Editing a minibinder against a Botrimarina hoheduenensis protein

The target is the carboxypeptidase regulatory-like domain-containing protein from Botrimarina hoheduenensis.

Target sequence: MRRSACLRFSSRCLVLGFLPVLAFSTGCGNGLARLEGQVSLDGEPLRAVDDIRGTVMFQPVGEGAIATAKVDESGRYTVNTGSKHGIMPGDYRVMVKAVRIIPPKDQYSMPSSSMITPAKFAKPDQSNLTVSVEPGSNEYDIAITAK

Starting binder sequence: QELVEAEYSQQYKDKDGENWIMVIYGLVYEDEAELEDGEIEFEEAEVLLFNLDDGDIFKYYKFNNKEDLKKFIKAVLQ

Backbone model:
């Protein structure tokens, strides 16, 4: 069990009866919370199948690292920061970018792409998407429109 | 050992002073999937470079071996 300075007084239980085992917050351990959710575009899951690639980005309002998530085949995402699973608790501006990759004509050409999501959702000041991440587990569904 | 999916991301600034995030989606050996400090060695990967100053700009690359990926990352981050 990880030690947490946040819960040093947890032995004071004044509630009688079916006392729950006091759960210590683990937010003081490595500090990362879990964040996952569903991405939808025009009411449909944004499924990253075939040549579709989708990324959700989480820019902290304060200091901190940008966190990212790959959109999967079902339109769901789970957030990582760098190579680590999870995201620091805090407030974030959220960005979504999905593209269709067009294969190159030969091995010496670069792939091209077309945007599926409107560019405003890839800009932190224009997306109007925000989330507050609390210690522990968080669910945040993202619904955007291309119209 | 099995190959599993892994992810990595890192912000950087290019030579013109623009801000980017590099996002890598790829395959790593299972015993290396939870390495700290971004020391993941991808056996193959897709790399997405997103311009954080202009949401219309991104670049996509695919690498089928880790040596080409290493050279690319070094060139991007220099």
């Amino acid at each position: 069990m990880r030690r947490s300075a946040c819960l040093r007084f947890s032995s004071r239980c004044l509630v009688l009866g079916f006392l729950p085992v006091l759960a210590f917050s683990t937010g003081c351990g490595n500090g990362l919370a879990r964040l996952e959710g569903q991405v939808s575009l025009d009411g449909e899951p944004l499924r990253a199948v075939d040549d579709i690639r989708g990324t959700v980005m989480f820019q902290p309002v304060g200091e901190g690292a940008i966190a990212t998530a790959k959109v999967d085949e079902s339109g769901r995402y789970t957030v990582n920061t760098g190579s680590k699973h999870g995201i620091m608790p805090g407030d974030y501006r959220v960005m979504v970018k999905a593209v269709r990759i067009i294969p190159p004509k030969d091995q010496y050409s670069m792939p091209s792409s077309s945007m599926i999501t409107p560019a405003k959702f890839a800009k932190p000041d224009q997306s109007n998407l925000t989330v507050s991440v609390e210690p522990g587990s968080n669910e945040y569904d993202i619904a955007i429109t291309a119209k | 050992q099995e190959l599993v999916e892994a992810e990595y991301s890192q912000q950087y600034k290019d030579k013109d002073g623009e801000n980017w995030i590099m996002v890598i989606y790829g395959l790593v050996y299972e015993d290396e999937a939870e390495l700290e400090d971004g020391e993941i060695e991808f056996e193959e990967a897709e790399v997405l470079l997103f311009n954080l100053d202009d949401g219309d700009i991104f670049k996509y690359y695919k690498f089928n071996n880790k040596e080409d990926l290493k050279k690319f990352i070094k060139a991007v981050l220099q």

Every structure and outcome here is computed, and none comes from a binding measurement.

1. With the starting binder as the reference, what follows from changing glutamine 11 to glutamate and leucine 48 to glutamine? Result: The mutant is predicted to strengthen binding and becomes the reference. Glu11 keeps its packing against target Ile66 and adds a hydrogen bond to that residue's backbone. Leu48 only grazes target Thr55, whereas polar Gln48 hydrogen-bonds to it, and binder Tyr25 stops doing so. Either edit could supply the gain.

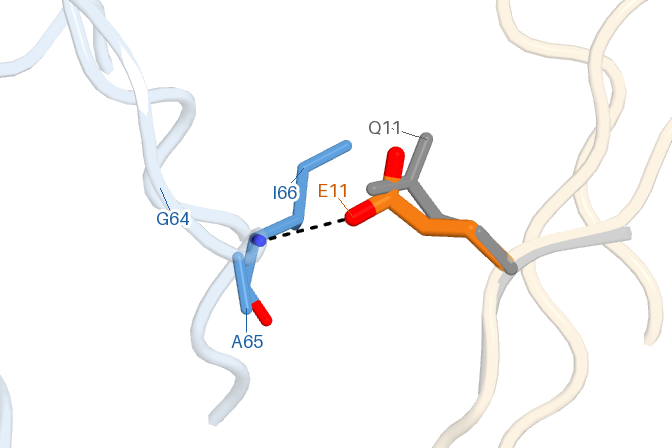
Binder glutamine 11 (gray) to glutamate (orange), with target Gly64, Ala65 and Ile66 in blue. Each close-up shows one of several predicted models, with close polar atoms joined by dashes; the description keeps to bonds found in a majority of the models.

2. What if the binder's edits are glutamate 11 to phenylalanine and tyrosine 25 to phenylalanine? Result: They are expected to enhance affinity, and both pass into the reference. Phe11 gives up the hydrogen bond but still lies against target Ile66, a plausible partner for a nonpolar ring. Phe25 stays against target Lys70, shedding a hydroxyl that no longer bonds to the target. Binder Ser9 also gains a hydrogen bond to target Thr68, while some other contacts lapse.

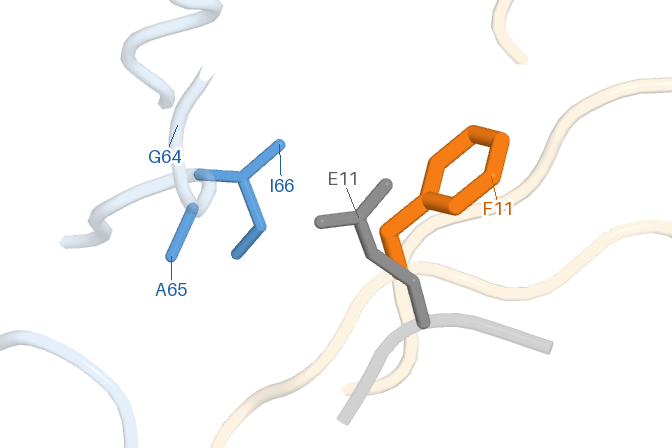
Binder glutamate 11 to phenylalanine, beside target Gly64, Ala65 and Ile66.

3. How does the binder respond to glutamate 7 to glutamine with leucine 35 to phenylalanine? Result: Predicted binding is about the same, so the reference stands. Gln7 rests against target Asn80 instead of hydrogen-bonding to it, while the loop backbone at Phe35 bonds to target Ser83. The two effects may cancel, or both may be small.

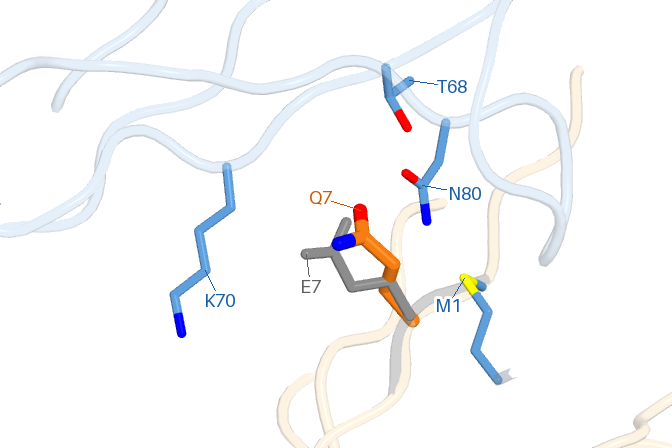
Binder glutamate 7 to glutamine, near target Thr68, Lys70 and Asn80.

4. What about binder glutamate 7 to glutamine with glycine 55 to alanine? Result: The pair is predicted to be tolerated, without gain, and is not kept. Gln7 again loses the bond to target Asn80. In a binder loop, Ala55 preserves the backbone bond to target Lys97 and adds contact with target Ala119, Ala122 and Lys123, but binder Leu52 leaves target Pro124.

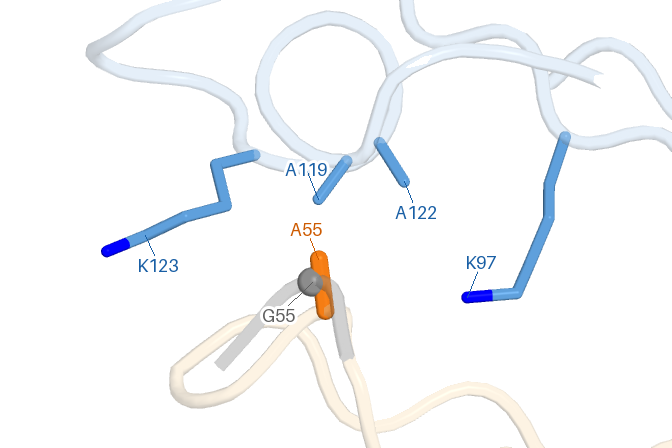
Binder glycine 55 to alanine, among target Lys97, Ala119, Ala122 and Lys123.

5. And if binder glycine 55 to alanine accompanies isoleucine 21 to leucine? Result: This mutant is less likely to bind than the reference, by the model. Ala55 still bonds to target Lys97. On the second strand, Leu21 keeps target Met57 and Ile66 and also reaches Thr68, but binder Ser9 and Phe11 lose target Thr68 and Ile66, respectively. Leucine's different branching may unsettle the first strand.

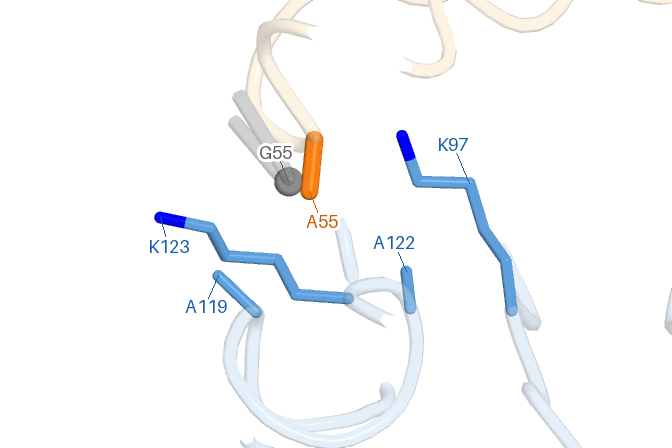
Binder glycine 55 to alanine, with target Lys97, Ala122 and Lys123.

6. What comes of binder glutamate 7 to glutamine plus glutamate 18 to glutamine? Result: Expected affinity hardly moves, and the reference stays. Gln7 touches target Asn80, and binder position 18 has no lasting target contact in either form. Neither negative charge appears essential.

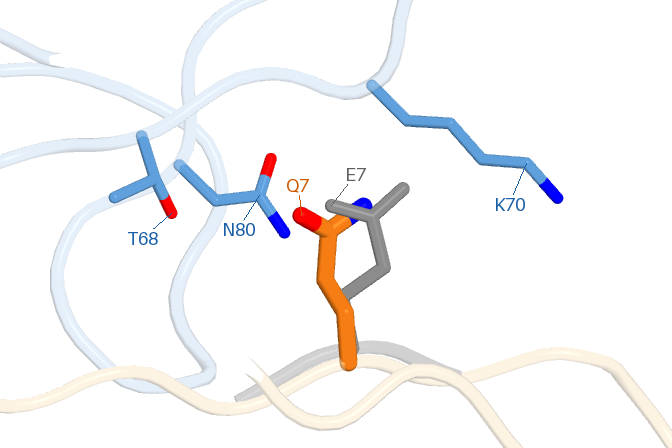
Binder glutamate 7 to glutamine, beside target Thr68, Lys70 and Asn80.

7. How does the binder fare with isoleucine 21 to leucine and isoleucine 73 to valine? Result: The edits are predicted to weaken binding. Position 73, in the binder's helix, does not engage the target. Leu21 again reaches target Thr68, which binder Val23 leaves, and the backbone bond between binder Ser9 and target Gly82 disappears. Suspicion falls on the leucine.

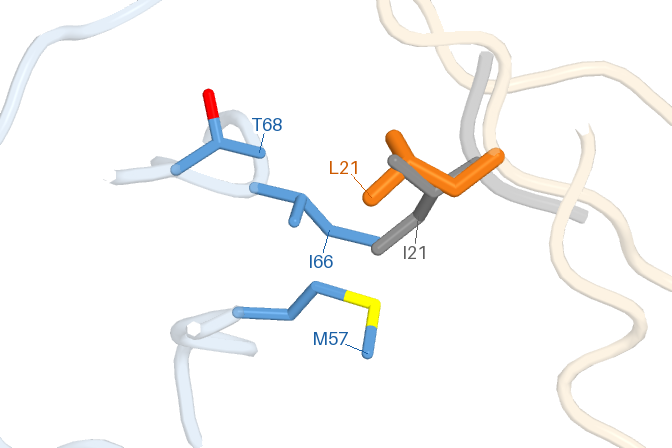
Binder isoleucine 21 to leucine, with target Met57, Ile66 and Thr68.

8. What happens with binder glutamate 7 to glutamine and glutamate 34 to aspartate? Result: The mutant is predicted to bind much like the reference, which remains. Gln7 again trades the hydrogen bond to target Asn80 for simple contact. Binder loop residue 34 forms no stable target contact at either length.

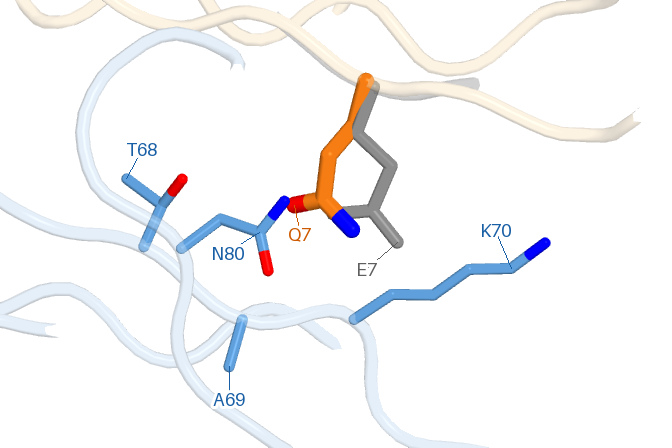
Binder glutamate 7 to glutamine, near target Thr68, Ala69, Lys70 and Asn80.

9. What do glycine 55 to histidine and tyrosine 60 to leucine do to the binder? Result: They are predicted to diminish binding greatly. His55 keeps the backbone bond to target Lys97 and meets target Lys123 and Pro124. Leu60 retains target Ile101 but loses Pro111, which the tyrosine reaches. The binder shifts, and its first strand loses contacts with target Ile66 and Thr68. Added loop bulk, the missing ring or both may be responsible.

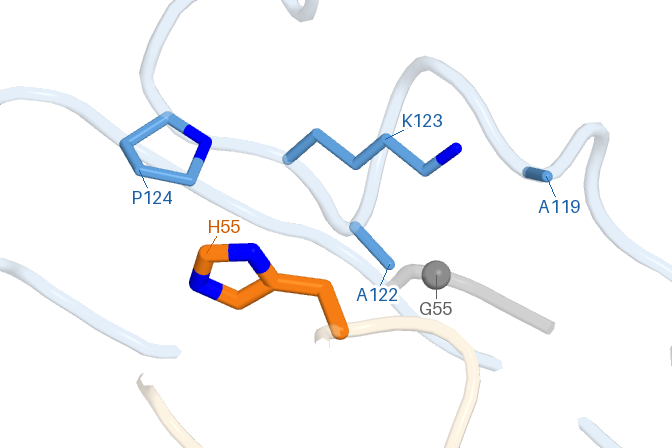
Binder glycine 55 to histidine, among target Ala119, Ala122, Lys123 and Pro124.

10. What if binder glutamate 7 to glutamine joins isoleucine 21 to leucine? Result: The combination is expected to reduce affinity. Leu21 keeps target Met57 and Ile66, while Gln7 hydrogen-bonds to target Thr68 and binder Ser9 loses it. All three Leu21 mutants lose a Ser9 hydrogen bond, suggesting that isoleucine helps seat the first strand.

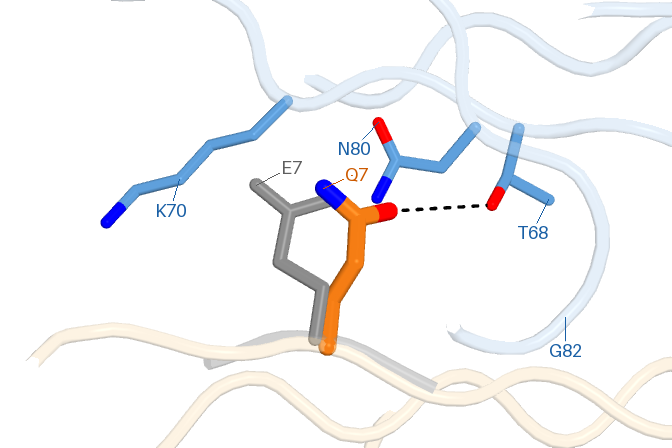
Binder glutamate 7 to glutamine, with target Thr68, Lys70, Asn80 and Gly82.

11. How does the binder take leucine 52 to phenylalanine and phenylalanine 58 to tryptophan? Result: By the model, it is far less likely to bind. In the reference, Leu52 touches target Pro124, and Phe58 lies across target Lys97, Val99 and Ser113. Larger side chains may not fit, but the mutant cannot be placed reliably enough to tell.

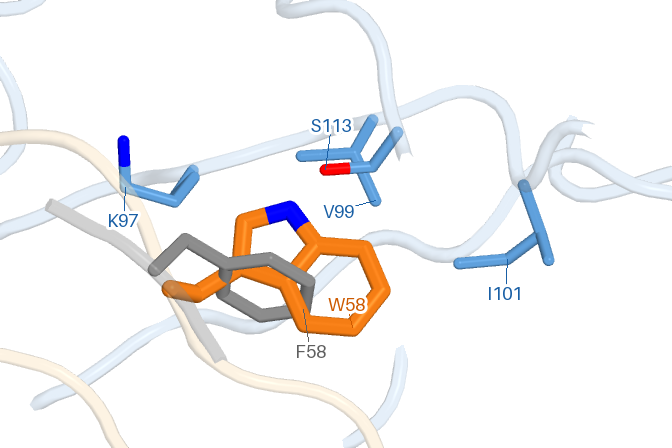
Binder phenylalanine 58 to tryptophan, overlaid on the reference pose, with target Lys97, Val99, Ile101 and Ser113.

12. What is the effect of binder phenylalanine 25 to aspartate with aspartate 56 to phenylalanine? Result: The pair is predicted to be severely damaging. It removes the ring beside target Lys70 and enlarges a loop residue that only skims target Met115 and Ala119. Aspartate might seem a natural partner for lysine, but no trustworthy complex emerges to show such a pairing.

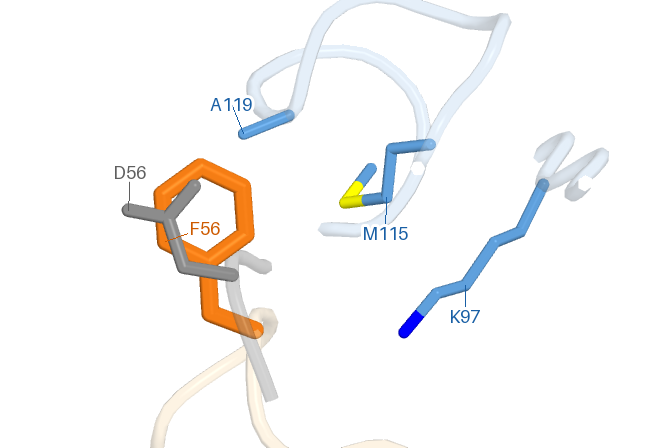
Binder aspartate 56 to phenylalanine, near target Lys97, Met115 and Ala119.

13. Where do binder glutamine 48 to leucine and glycine 55 to isoleucine lead? Result: They are expected to reduce affinity sharply, and the binder's placement becomes uncertain. Leucine cannot make glutamine's side-chain hydrogen bond to target Thr55, and branched isoleucine may strain the loop that bonds to target Lys97. The starting binder forms a modelled interface with Leu48, so Ile55 is the likelier cause.

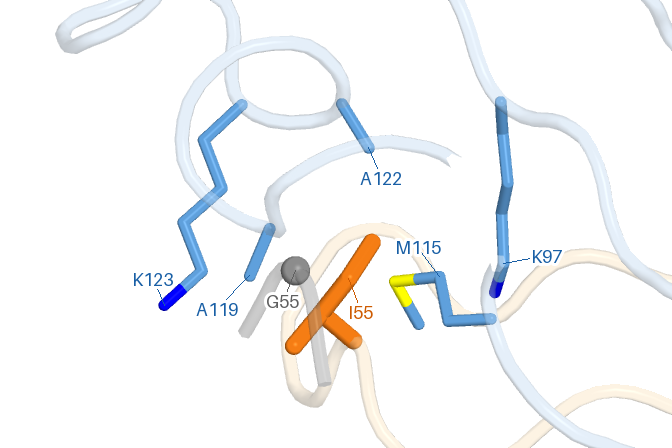
Binder glycine 55 to isoleucine, among target Lys97, Met115, Ala119, Ala122 and Lys123.

14. What about isoleucine 21 to arginine and aspartate 37 to asparagine in the binder? Result: Binding is predicted to weaken greatly, with no dependable arrangement of the two proteins. Arginine brings charge to a position facing the target's nonpolar Met57 and Ile66. Asparagine may impair the hydrogen bonds that Asp37 makes to target Ser83. Either could explain the loss.

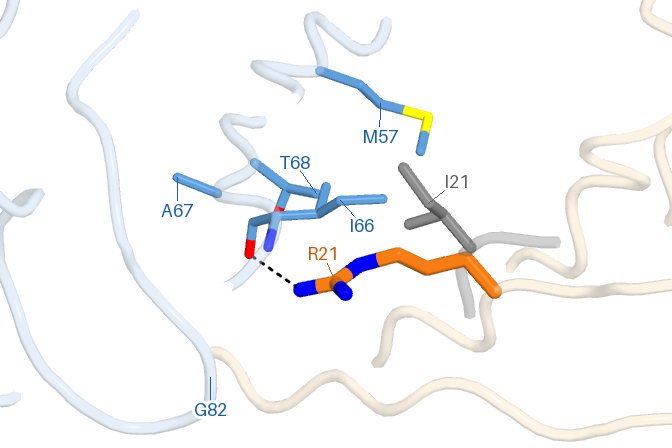
Binder isoleucine 21 to arginine, with target Met57, Ile66, Thr68 and Gly82.

15. How do binder leucine 52 to isoleucine and phenylalanine 58 to leucine compare with the reference? Result: The model makes this mutant much less likely to bind. Its contacts cannot be assigned with confidence. Both side chains remain hydrophobic, so shape probably matters against target Pro124, across target Lys97, Val99 and Ser113, or at both sites.

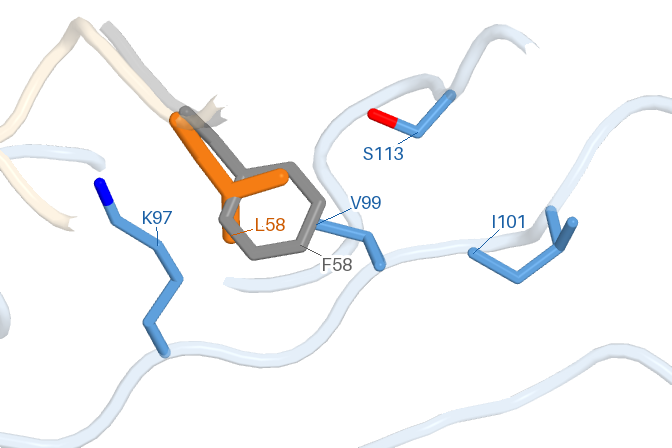
Binder phenylalanine 58 to leucine, beside target Lys97, Val99, Ile101 and Ser113.

16. What follows from binder aspartate 37 to glutamate and aspartate 54 to asparagine? Result: These edits are predicted to diminish binding steeply. Asp37 sits against target Gly82 and hydrogen-bonds to both the backbone and side chain of target Ser83, whereas Glu37 holds none of this despite having the same charge. Asn54 loses only a faint touch on target Lys123, so side-chain length at binder position 37 is the more plausible cause.

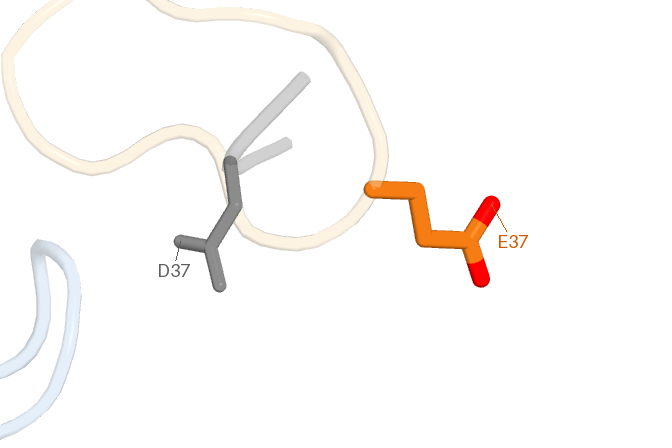
Binder aspartate 37 to glutamate, with the reference overlaid on the mutant's pose.

17. What if the binder carries glutamate 5 to isoleucine and tyrosine 60 to phenylalanine? Result: The change is predicted to be highly damaging, leaving no credible bound position. In the reference, Glu5 has no persistent target contact, and Tyr60 lies against target Ile101 and Pro111, as phenylalanine seemingly could. The contacts do not explain this outcome.

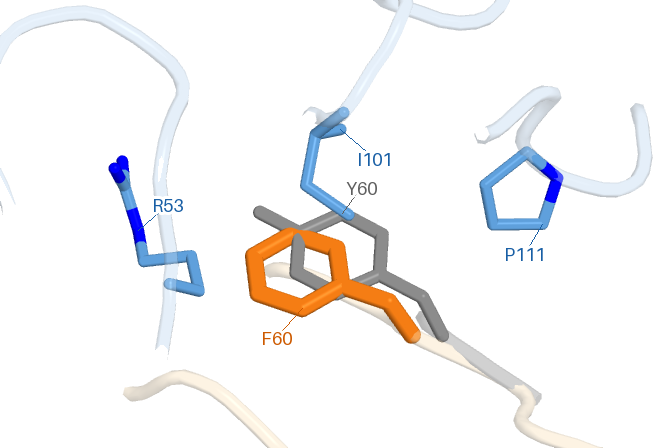
Binder tyrosine 60 to phenylalanine, near target Arg53, Ile101 and Pro111.

The best design is mutant 2, which carries Phe11, Phe25 and Gln48. Its interface is modelled with confidence, and it is predicted to be far more likely to bind than the starting binder.

Final binder sequence: QELVEAEYSQFYKDKDGENWIMVIFGLVYEDEAELEDGEIEFEEAEVQLFNLDDGDIFKYYKFNNKEDLKKFIKAVLQ

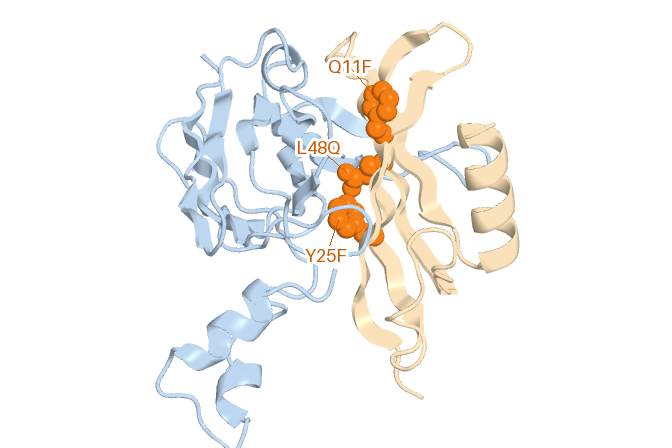
The final complex, with the target pale blue, the binder pale orange and side chains that differ from the start as orange spheres.

The predictions favor a binder with nonpolar side chains on its strands: Phe11 and Ile21 on target Ile66, Phe25 on target Lys70, Phe58 across target Lys97, Val99 and Ser113, and Tyr60 on target Ile101 and Pro111. They also favor polar partners of suitable length: binder Ser9 for target Thr68 and Gly82, Asp37 for target Ser83, and Gln48 for target Thr55. Binder Phe50 covers target Thr55, Met57 and Lys97, and binder Glu46 forms a salt bridge with target Arg53, though these two, like Ser9, go untested.

Binder position 7 is predicted to accept glutamate or glutamine, and position 55 glycine or alanine. The predictions argue against leucine or arginine at 21, bulk at 55, aspartate at 25, and replacing binder Asp37, Leu52, Phe58 or Tyr60, even conservatively. Because the edits come in pairs, each single-position preference remains an inference.